The target is the addiction module toxin RelE, from the Bacteroidota/Chlorobiota group.

Target sequence: MKVHLIRKETIQAYTLKNARSKSSFRLWLTAIRFADWQAPEDIQDTFGAADLLGNGSNRVVFDIGGNNYRMICKYAFGEKQVHLFVCWIGTHAAYDKLCKHNEQYTVNLY

Starting nanobody, numbered sequentially along the chain: QVQLVESGGGLVQVGGSLRLSCVVSGSILSDYLLGWYRQAPGKRREMVADIFSNGNPDYAGSVKGRFTISRDNAKKTSYLQMNNVKPEDTGVYYCRLRGDDDYWGQGTQVTVSS

Folding the sequences together gives this model.
């Protein structure tokens, strides 16, 4: 199934405020356009370092620009497409702070 | 034009129950996520629960086990059943629709009294 990103504008706004992230997110956006996923595990076929959070959260964490940025998305597998909802974007250090308080499972900045 | 209208807010005693409703009006052609957010005075708006069109729910840790989100796709309505409410549940509750576009309701006040 193809991926429906909700919303590309959220990523674009982040890159405007964090210009060094722009090329890394462009690469990620390109990879998403060619993704074909049938189950959550297929996300890791496209993004090998992606972390499926589990705990019933339906969330995945993407490494953007290696260890520079993290993006948390929520996924929903529909009949025709996979919906990805951007929940949080930040630096690796900010993500570590979220995890210290178990907020990665519930955070929704957007 | 899409509009979201919340109802069911009010005063509820600690340990009590309250049910919020959100009605979506207007035309939406794609699948969407319906959610409930809340904001206490001096705090940031935070997610409480959401539910995708296939019925899959997601909950904030602070409400899991106490609150239940549901939706009726035919009525274009989301429900938030709030059980065993606590003083920290006090705030303005907003309905949100996330799809190709992002819509918010005007909010409904929930006040938990002892």
């Amino acid at each position: 199934m193809k991926v429906h990103l909700i919303r590309k504008e959220t990523i674009q706004a982040y890159t405007l405020k964090n210009a060094r992230s722009k090329s890394s997110f462009r690469l990620w956006l390109t990879a998403i356009r060619f993704a074909d996923w049938q189950a959550p595990e297929d996300i890791q076929d496209t993004f090998g370092a992606a972390d499926l959070l589990g705990n019933g959260s339906n969330r995945v964490v993407f490494d953007i620009g290696g260890n520079n940025y993290r993006m948390i998305c929520k996924y929903a597998f529909g009949e025709k497409q996979v919906h990805l909802f951007v929940c949080w974007i930040g630096t690796h250090a900010a993500y570590d702070k979220l995890c210290k308080h178990n907020e990665q499972y519930t955070v929704n900045l957007y | 034009q899409v509009q979201l209208v919340e109802s069911g807010g009010g005063l509820v005693q600690v340990g009590g129950s309250l049910r919020l409703s959100c009605v979506v009006s207007g035309s939406i052609l794609s699948d969407y996520l319906l959610g409930w957010y809340r904001q206490a005075p001096g705090k940031r708006r935070e997610m409480v629960a959401d539910i995708f069109s296939n019925g899959n729910p997601d909950y904030a840790g602070s409400v899991k086990g106490r609150f239940t989100i549901s939706r009726d796709n035919a009525k274009k309505t989301s429900y938030l059943q709030m059980n065993n409410v606590k003083p920290e549940d006090t705030g303005v509750y907003y309905c949100r629709l996330r799809g190709d576009d992002d819509y918010w309701g005007q909010g409904t006040q929930v006040t938990v009294s002892s």

All structures and outcomes here are computed predictions, not laboratory measurements.

## Step 1: Positions 52 and 99

What happens when the binder changes F to M at position 52 and G to N at position 99? Predicted binding is reduced. In CDR2, F52 rests against the target's A76, H83 and F85, while G99 in CDR3 grazes its I6 and R7. The variant cannot be placed reliably, and either mutation could be responsible.

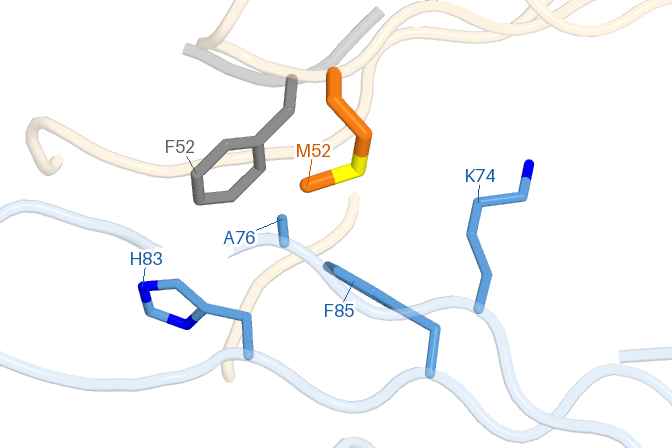
F to M at position 52 near target K74, A76, H83 and F85, with the old side chain gray, the new one orange and the target blue. These views use one predicted model apiece and draw its polar contacts as dashes; only those that persist from model to model count as bonds in the text.

## Step 2: Positions 59, 99 and 102

What about Y to F at position 59, G to A at position 99 and D to S at position 102? Predicted binding is weaker. Binder positions 59 and 102 lose light contacts with target T106 and R7, and A99 brushes only I6. Despite some new packing elsewhere, the binder's F52 leaves target F85 and its D58 loses a salt bridge to target R59.

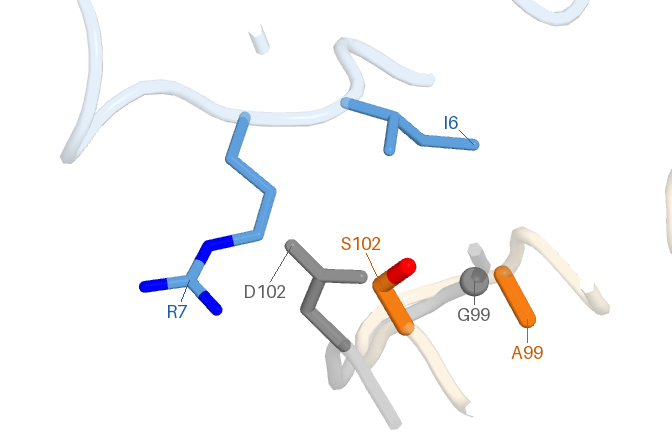
G to A at position 99 and D to S at position 102, with target I6 and R7.

## Step 3: Positions 33, 50 and 99

How does the binder fare with L to Q at position 33, D to G at position 50 and G to Y at position 99? Predicted binding is greatly reduced, and no dependable pose emerges. The mutations remove the leucine that covers target F85 and the acid that pairs with target K74, while adding bulk to CDR3. Any of these could be costly.

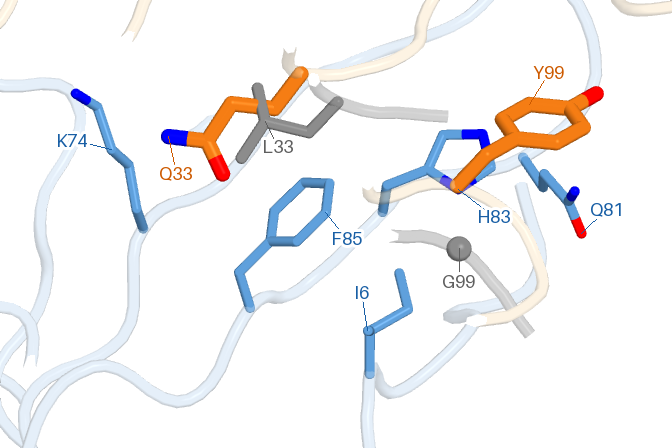
G to Y at position 99 and L to Q at position 33, with target I6, K74, Q81, H83 and F85.

## Step 4: Positions 31 and 55

What follows from D to E at position 31 and G to S at position 55? Predicted binding is improved, and this becomes the current lead. In CDR1, D31 only skims target H83, whereas the longer E31 packs against it and forms a hydrogen bond. That extra reach is the likelier explanation, since binder position 55 makes no lasting contact, but the mutations are not tested separately.

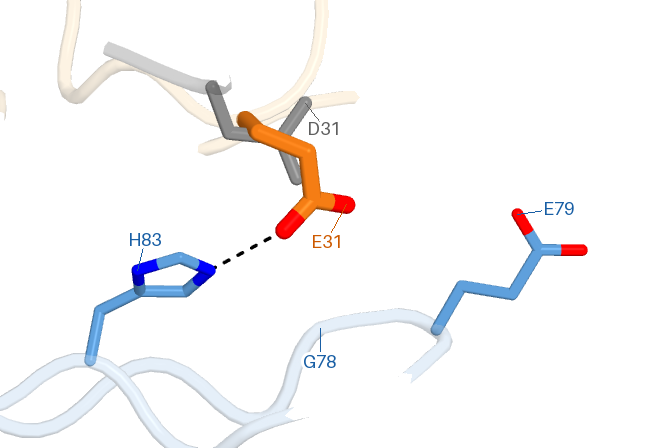
D to E at position 31, with target G78, E79 and H83.

## Step 5: Positions 31 and 52

What do E to A at position 31 and F to L at position 52 do? They are predicted to diminish binding. The binder's A31 still touches target H83 but cannot hydrogen-bond through its side chain. Its L52 keeps target A76 and F85 and gains K74, but gives up G78 and H83. A new bond from binder D50 to target N108 apparently does not compensate.

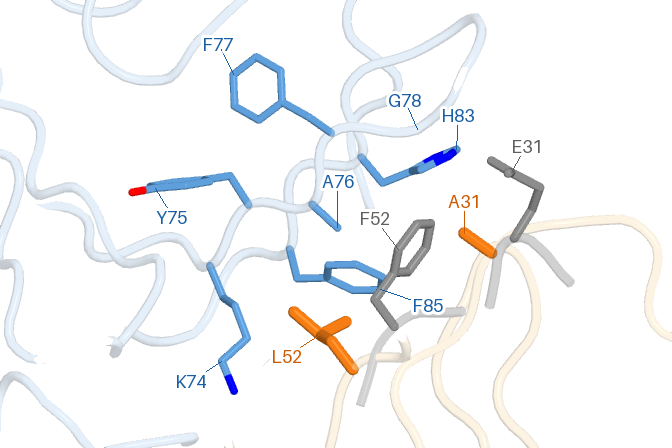
F to L at position 52 and E to A at position 31, with target K74, A76, G78, H83 and F85.

## Step 6: Positions 31 and 102

What is the effect of E to N at position 31 and D to T at position 102? Predicted binding is weaker. The binder's N31 retains the packing and hydrogen bond with target H83, and position 102 has no stable contact in either form. Each mutation removes a negative charge, but the contacts do not explain the decline.

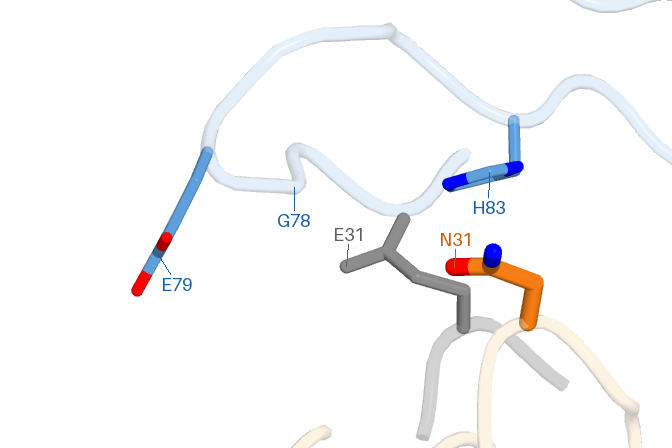
E to N at position 31, with target G78, E79 and H83.

## Step 7: Position 52

What happens with F to K at position 52 alone? Predicted binding is sharply reduced, with no trustworthy placement. The binder's ring lies across target A76, G78, H83 and F85. A flexible, charged lysine probably suits this largely nonpolar patch poorly, especially with the target's own K74 nearby.

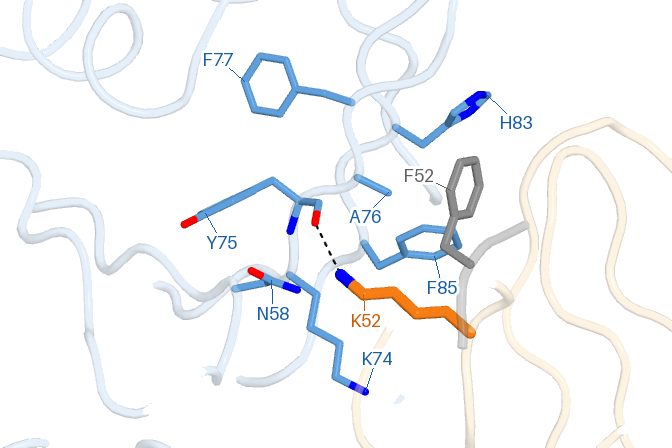
F to K at position 52, with target K74, A76, H83 and F85.

## Step 8: Position 98

How does R to N at position 98 affect the binder? It is predicted to boost binding and joins the current lead. In CDR3, R98 packs against target F85 and bonds to the backbone of V86, whereas N98 hydrogen-bonds to target R7. A short, neutral amide plausibly suits that positive neighbor better. Elsewhere, binder Y37 loses its bond to target N108, while binder M47 comes to rest against that residue.

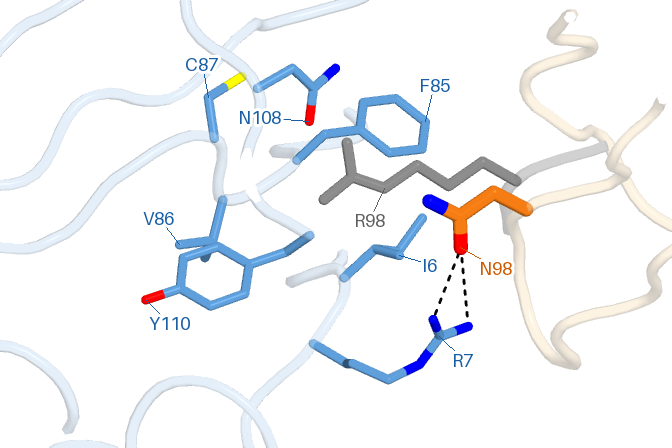
R to N at position 98, with target R7, F85 and V86.

## Step 9: Positions 53, 58 and 100

What comes of S to G at position 53, D to N at position 58 and D to S at position 100? Predicted binding is stronger, and all three carry forward. Binder position 58 gives up salt bridges to target R59 and K74, position 100 loses its bond to target H4, and position 53 stays out of contact. Binder L33 gains packing on target K74, and binder E31 is no longer close to the like-charged target E79. Those shifts may help, but the contacts do not clearly account for the gain.

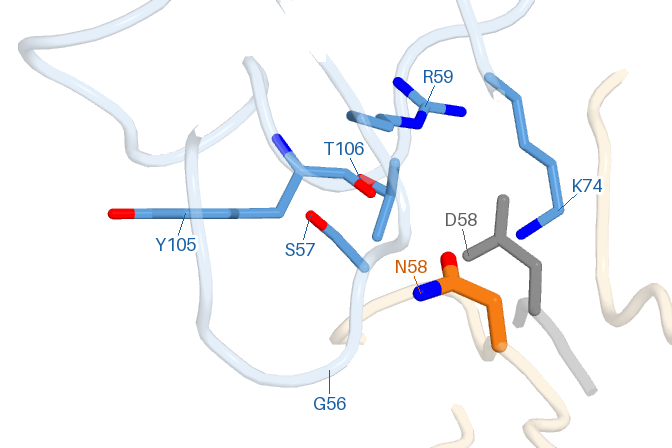
D to N at position 58, with target G56, S57, R59 and K74.

## Step 10: Position 50

What does D to H at position 50 do? Predicted binding is much weaker, and the pose becomes uncertain. The binder's D50, in CDR2, forms a salt bridge with target K74. Histidine is bulkier and lacks the negative charge, so this single mutation suggests that the pairing is an anchor.

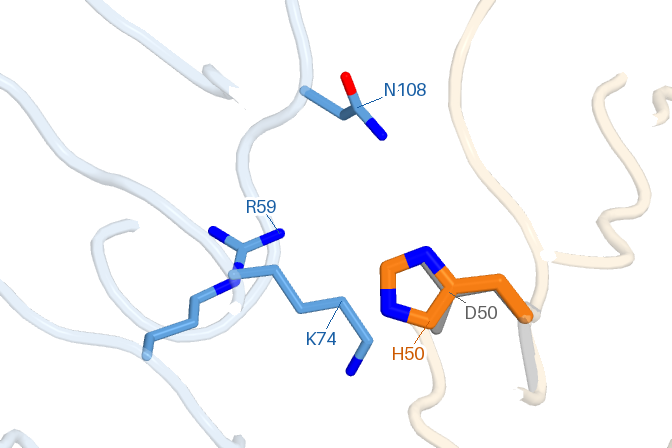
D to H at position 50, laid onto the earlier design's pose, with target R59, K74 and N108.

## Step 11: Position 99

What if the binder changes G to T at position 99? This is predicted to diminish binding greatly. The backbone at 99 keeps its hydrogen bond to target R7, but the neighboring binder N98 loses its own. The loop may need glycine's small size or backbone freedom to present both partners.

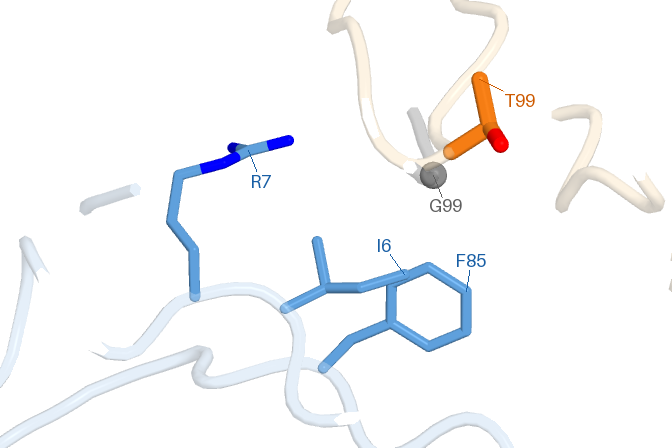
G to T at position 99, with target I6, R7 and F85.

## Step 12: Positions 57, 59 and 99

How do P to G at position 57, Y to F at position 59 and G to L at position 99 fare? Predicted binding is far weaker. The binder's L99 adds packing on target H4, H83 and F85, but its E31 stops packing on H83 and its D102 loses a salt bridge to target R7. Leucine may disturb existing contacts, though the CDR2 mutations, neither in steady contact with the target, could also contribute.

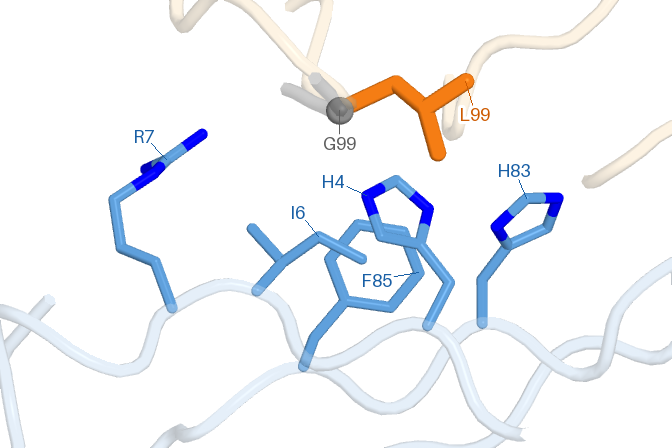
G to L at position 99, with target H4, I6, R7, H83 and F85.

## Step 13: Positions 58, 96 and 98

What results from N to F at position 58, R to Q at position 96 and N to Q at position 98? Predicted binding is heavily reduced, and no convincing complex forms. In the current lead, binder N58 makes only glancing contacts, R96 bonds to the backbone of target Y110, and N98 engages target R7 and F85. Disturbing those CDR3 bonds may matter, but the three effects cannot be separated.

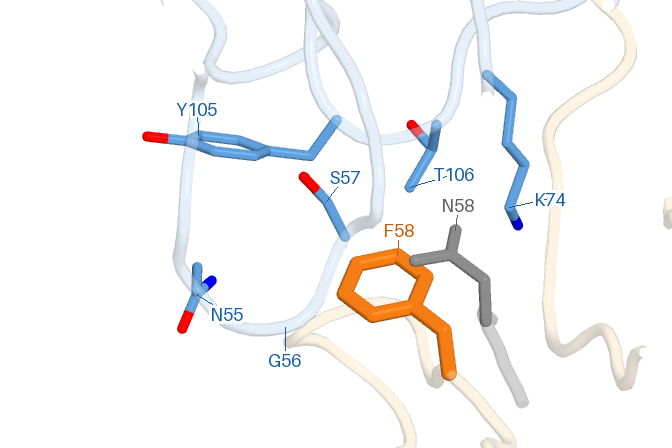
N to F at position 58, with target G56, S57, K74 and Y105.

## Step 14: Positions 31, 99 and 102

What about E to Y at position 31, G to A at position 99 and D to W at position 102? Predicted binding is much weaker, and the binder finds no reliable position. Large rings replace two acids, one bonded to target H83 and the backbone of E79, the other paired with target R7. The glycine at 99 also goes, so there are several possible causes.

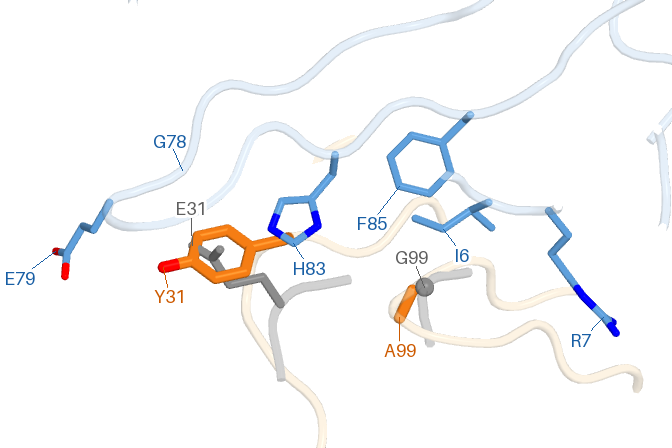
E to Y at position 31 and G to A at position 99, with target R7, G78, E79 and H83.

## Step 15: Positions 58 and 100

What happens with N to Y at position 58 and S to D at position 100? Predicted binding is improved, and both enter the current lead. Where binder N58 only brushes the surface, Y58 packs against target G56, S57 and Y105. Binder D100 restores the hydrogen bond to target H4, and framework Y37 gains packing on target N108. The ring and the acid may each contribute.

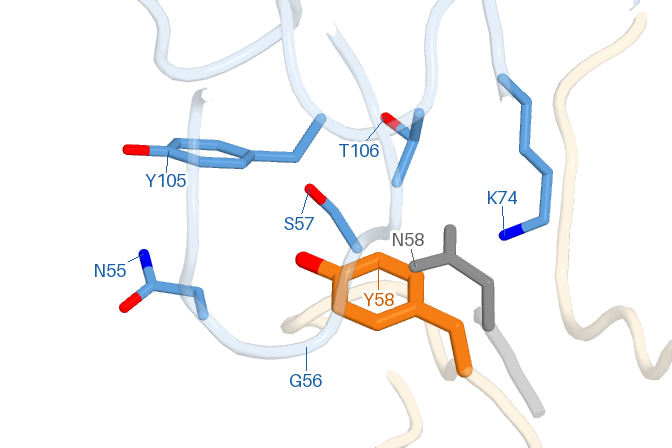
N to Y at position 58, with target G56, S57 and Y105.

## Step 16: Positions 33 and 58

What follows from L to F at position 33 and Y to F at position 58? Predicted binding is greatly reduced. Both binder rings keep the earlier packing, with F33 adding target A76 and F58 adding target N55. However, binder D50 stops packing on target K74, and binder N98 loses its bond to target R7. Extra bulk at 33 may shift the interface, though the missing hydroxyl at 58 could also matter.

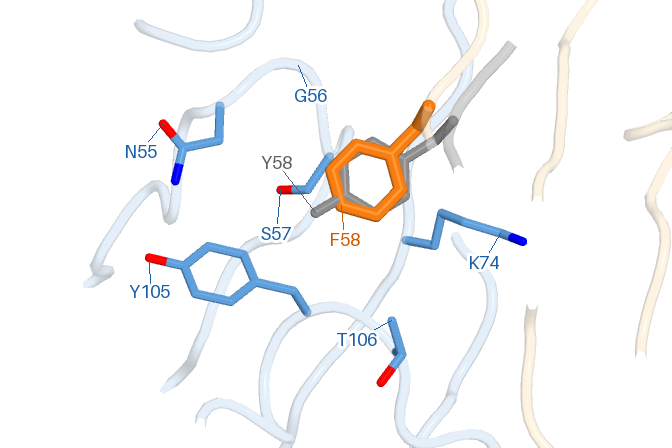
Y to F at position 58, with target N55, G56, S57 and Y105.

## What this target wants

The best design comes from step 15, with a confidently modelled interface and far stronger predicted binding than the start. It carries the new residues E31, G53, S55, Y58 and N98.

Final sequence: QVQLVESGGGLVQVGGSLRLSCVVSGSILSEYLLGWYRQAPGKRREMVADIFGNSNPYYAGSVKGRFTISRDNAKKTSYLQMNNVKPEDTGVYYCRLNGDDDYWGQGTQVTVSS

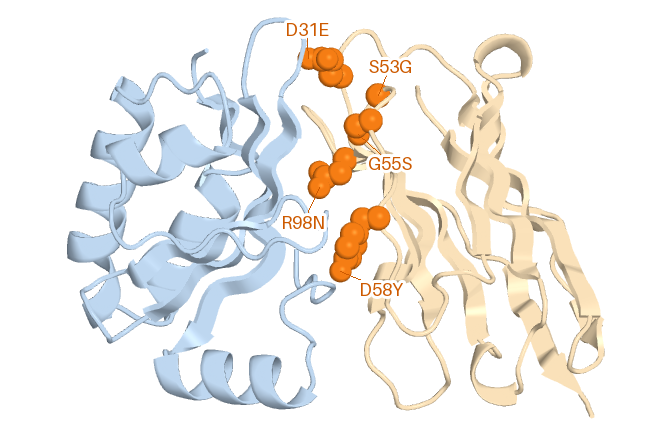
The final complex, with the target pale blue, the binder pale orange and side chains that differ from the start as orange spheres.

The predictions favor a nonpolar center, with binder F52 against target A76, G78 and H83, and binder L33 against target K74 and F85. Beside it, they favor an acid at binder position 50 to pair with K74. In CDR3, they favor a short, neutral amide at 98 and glycine at 99, both bonding to target R7.

With less certainty, since they were tested in combinations, the predictions favor a long acid at 31 for target H83, tyrosine at 58 for the target's G56, S57 and Y105, and aspartate at 100 for target H4. Binder Y37, M47, R96 and D102 complete the interface, meeting target N108, T106, Y110 and R7 respectively.

The predictions argue against lysine at 52, histidine at 50 and replacing the glycine at 99. They also warn against larger side chains whose extra packing comes with the loss of existing polar contacts.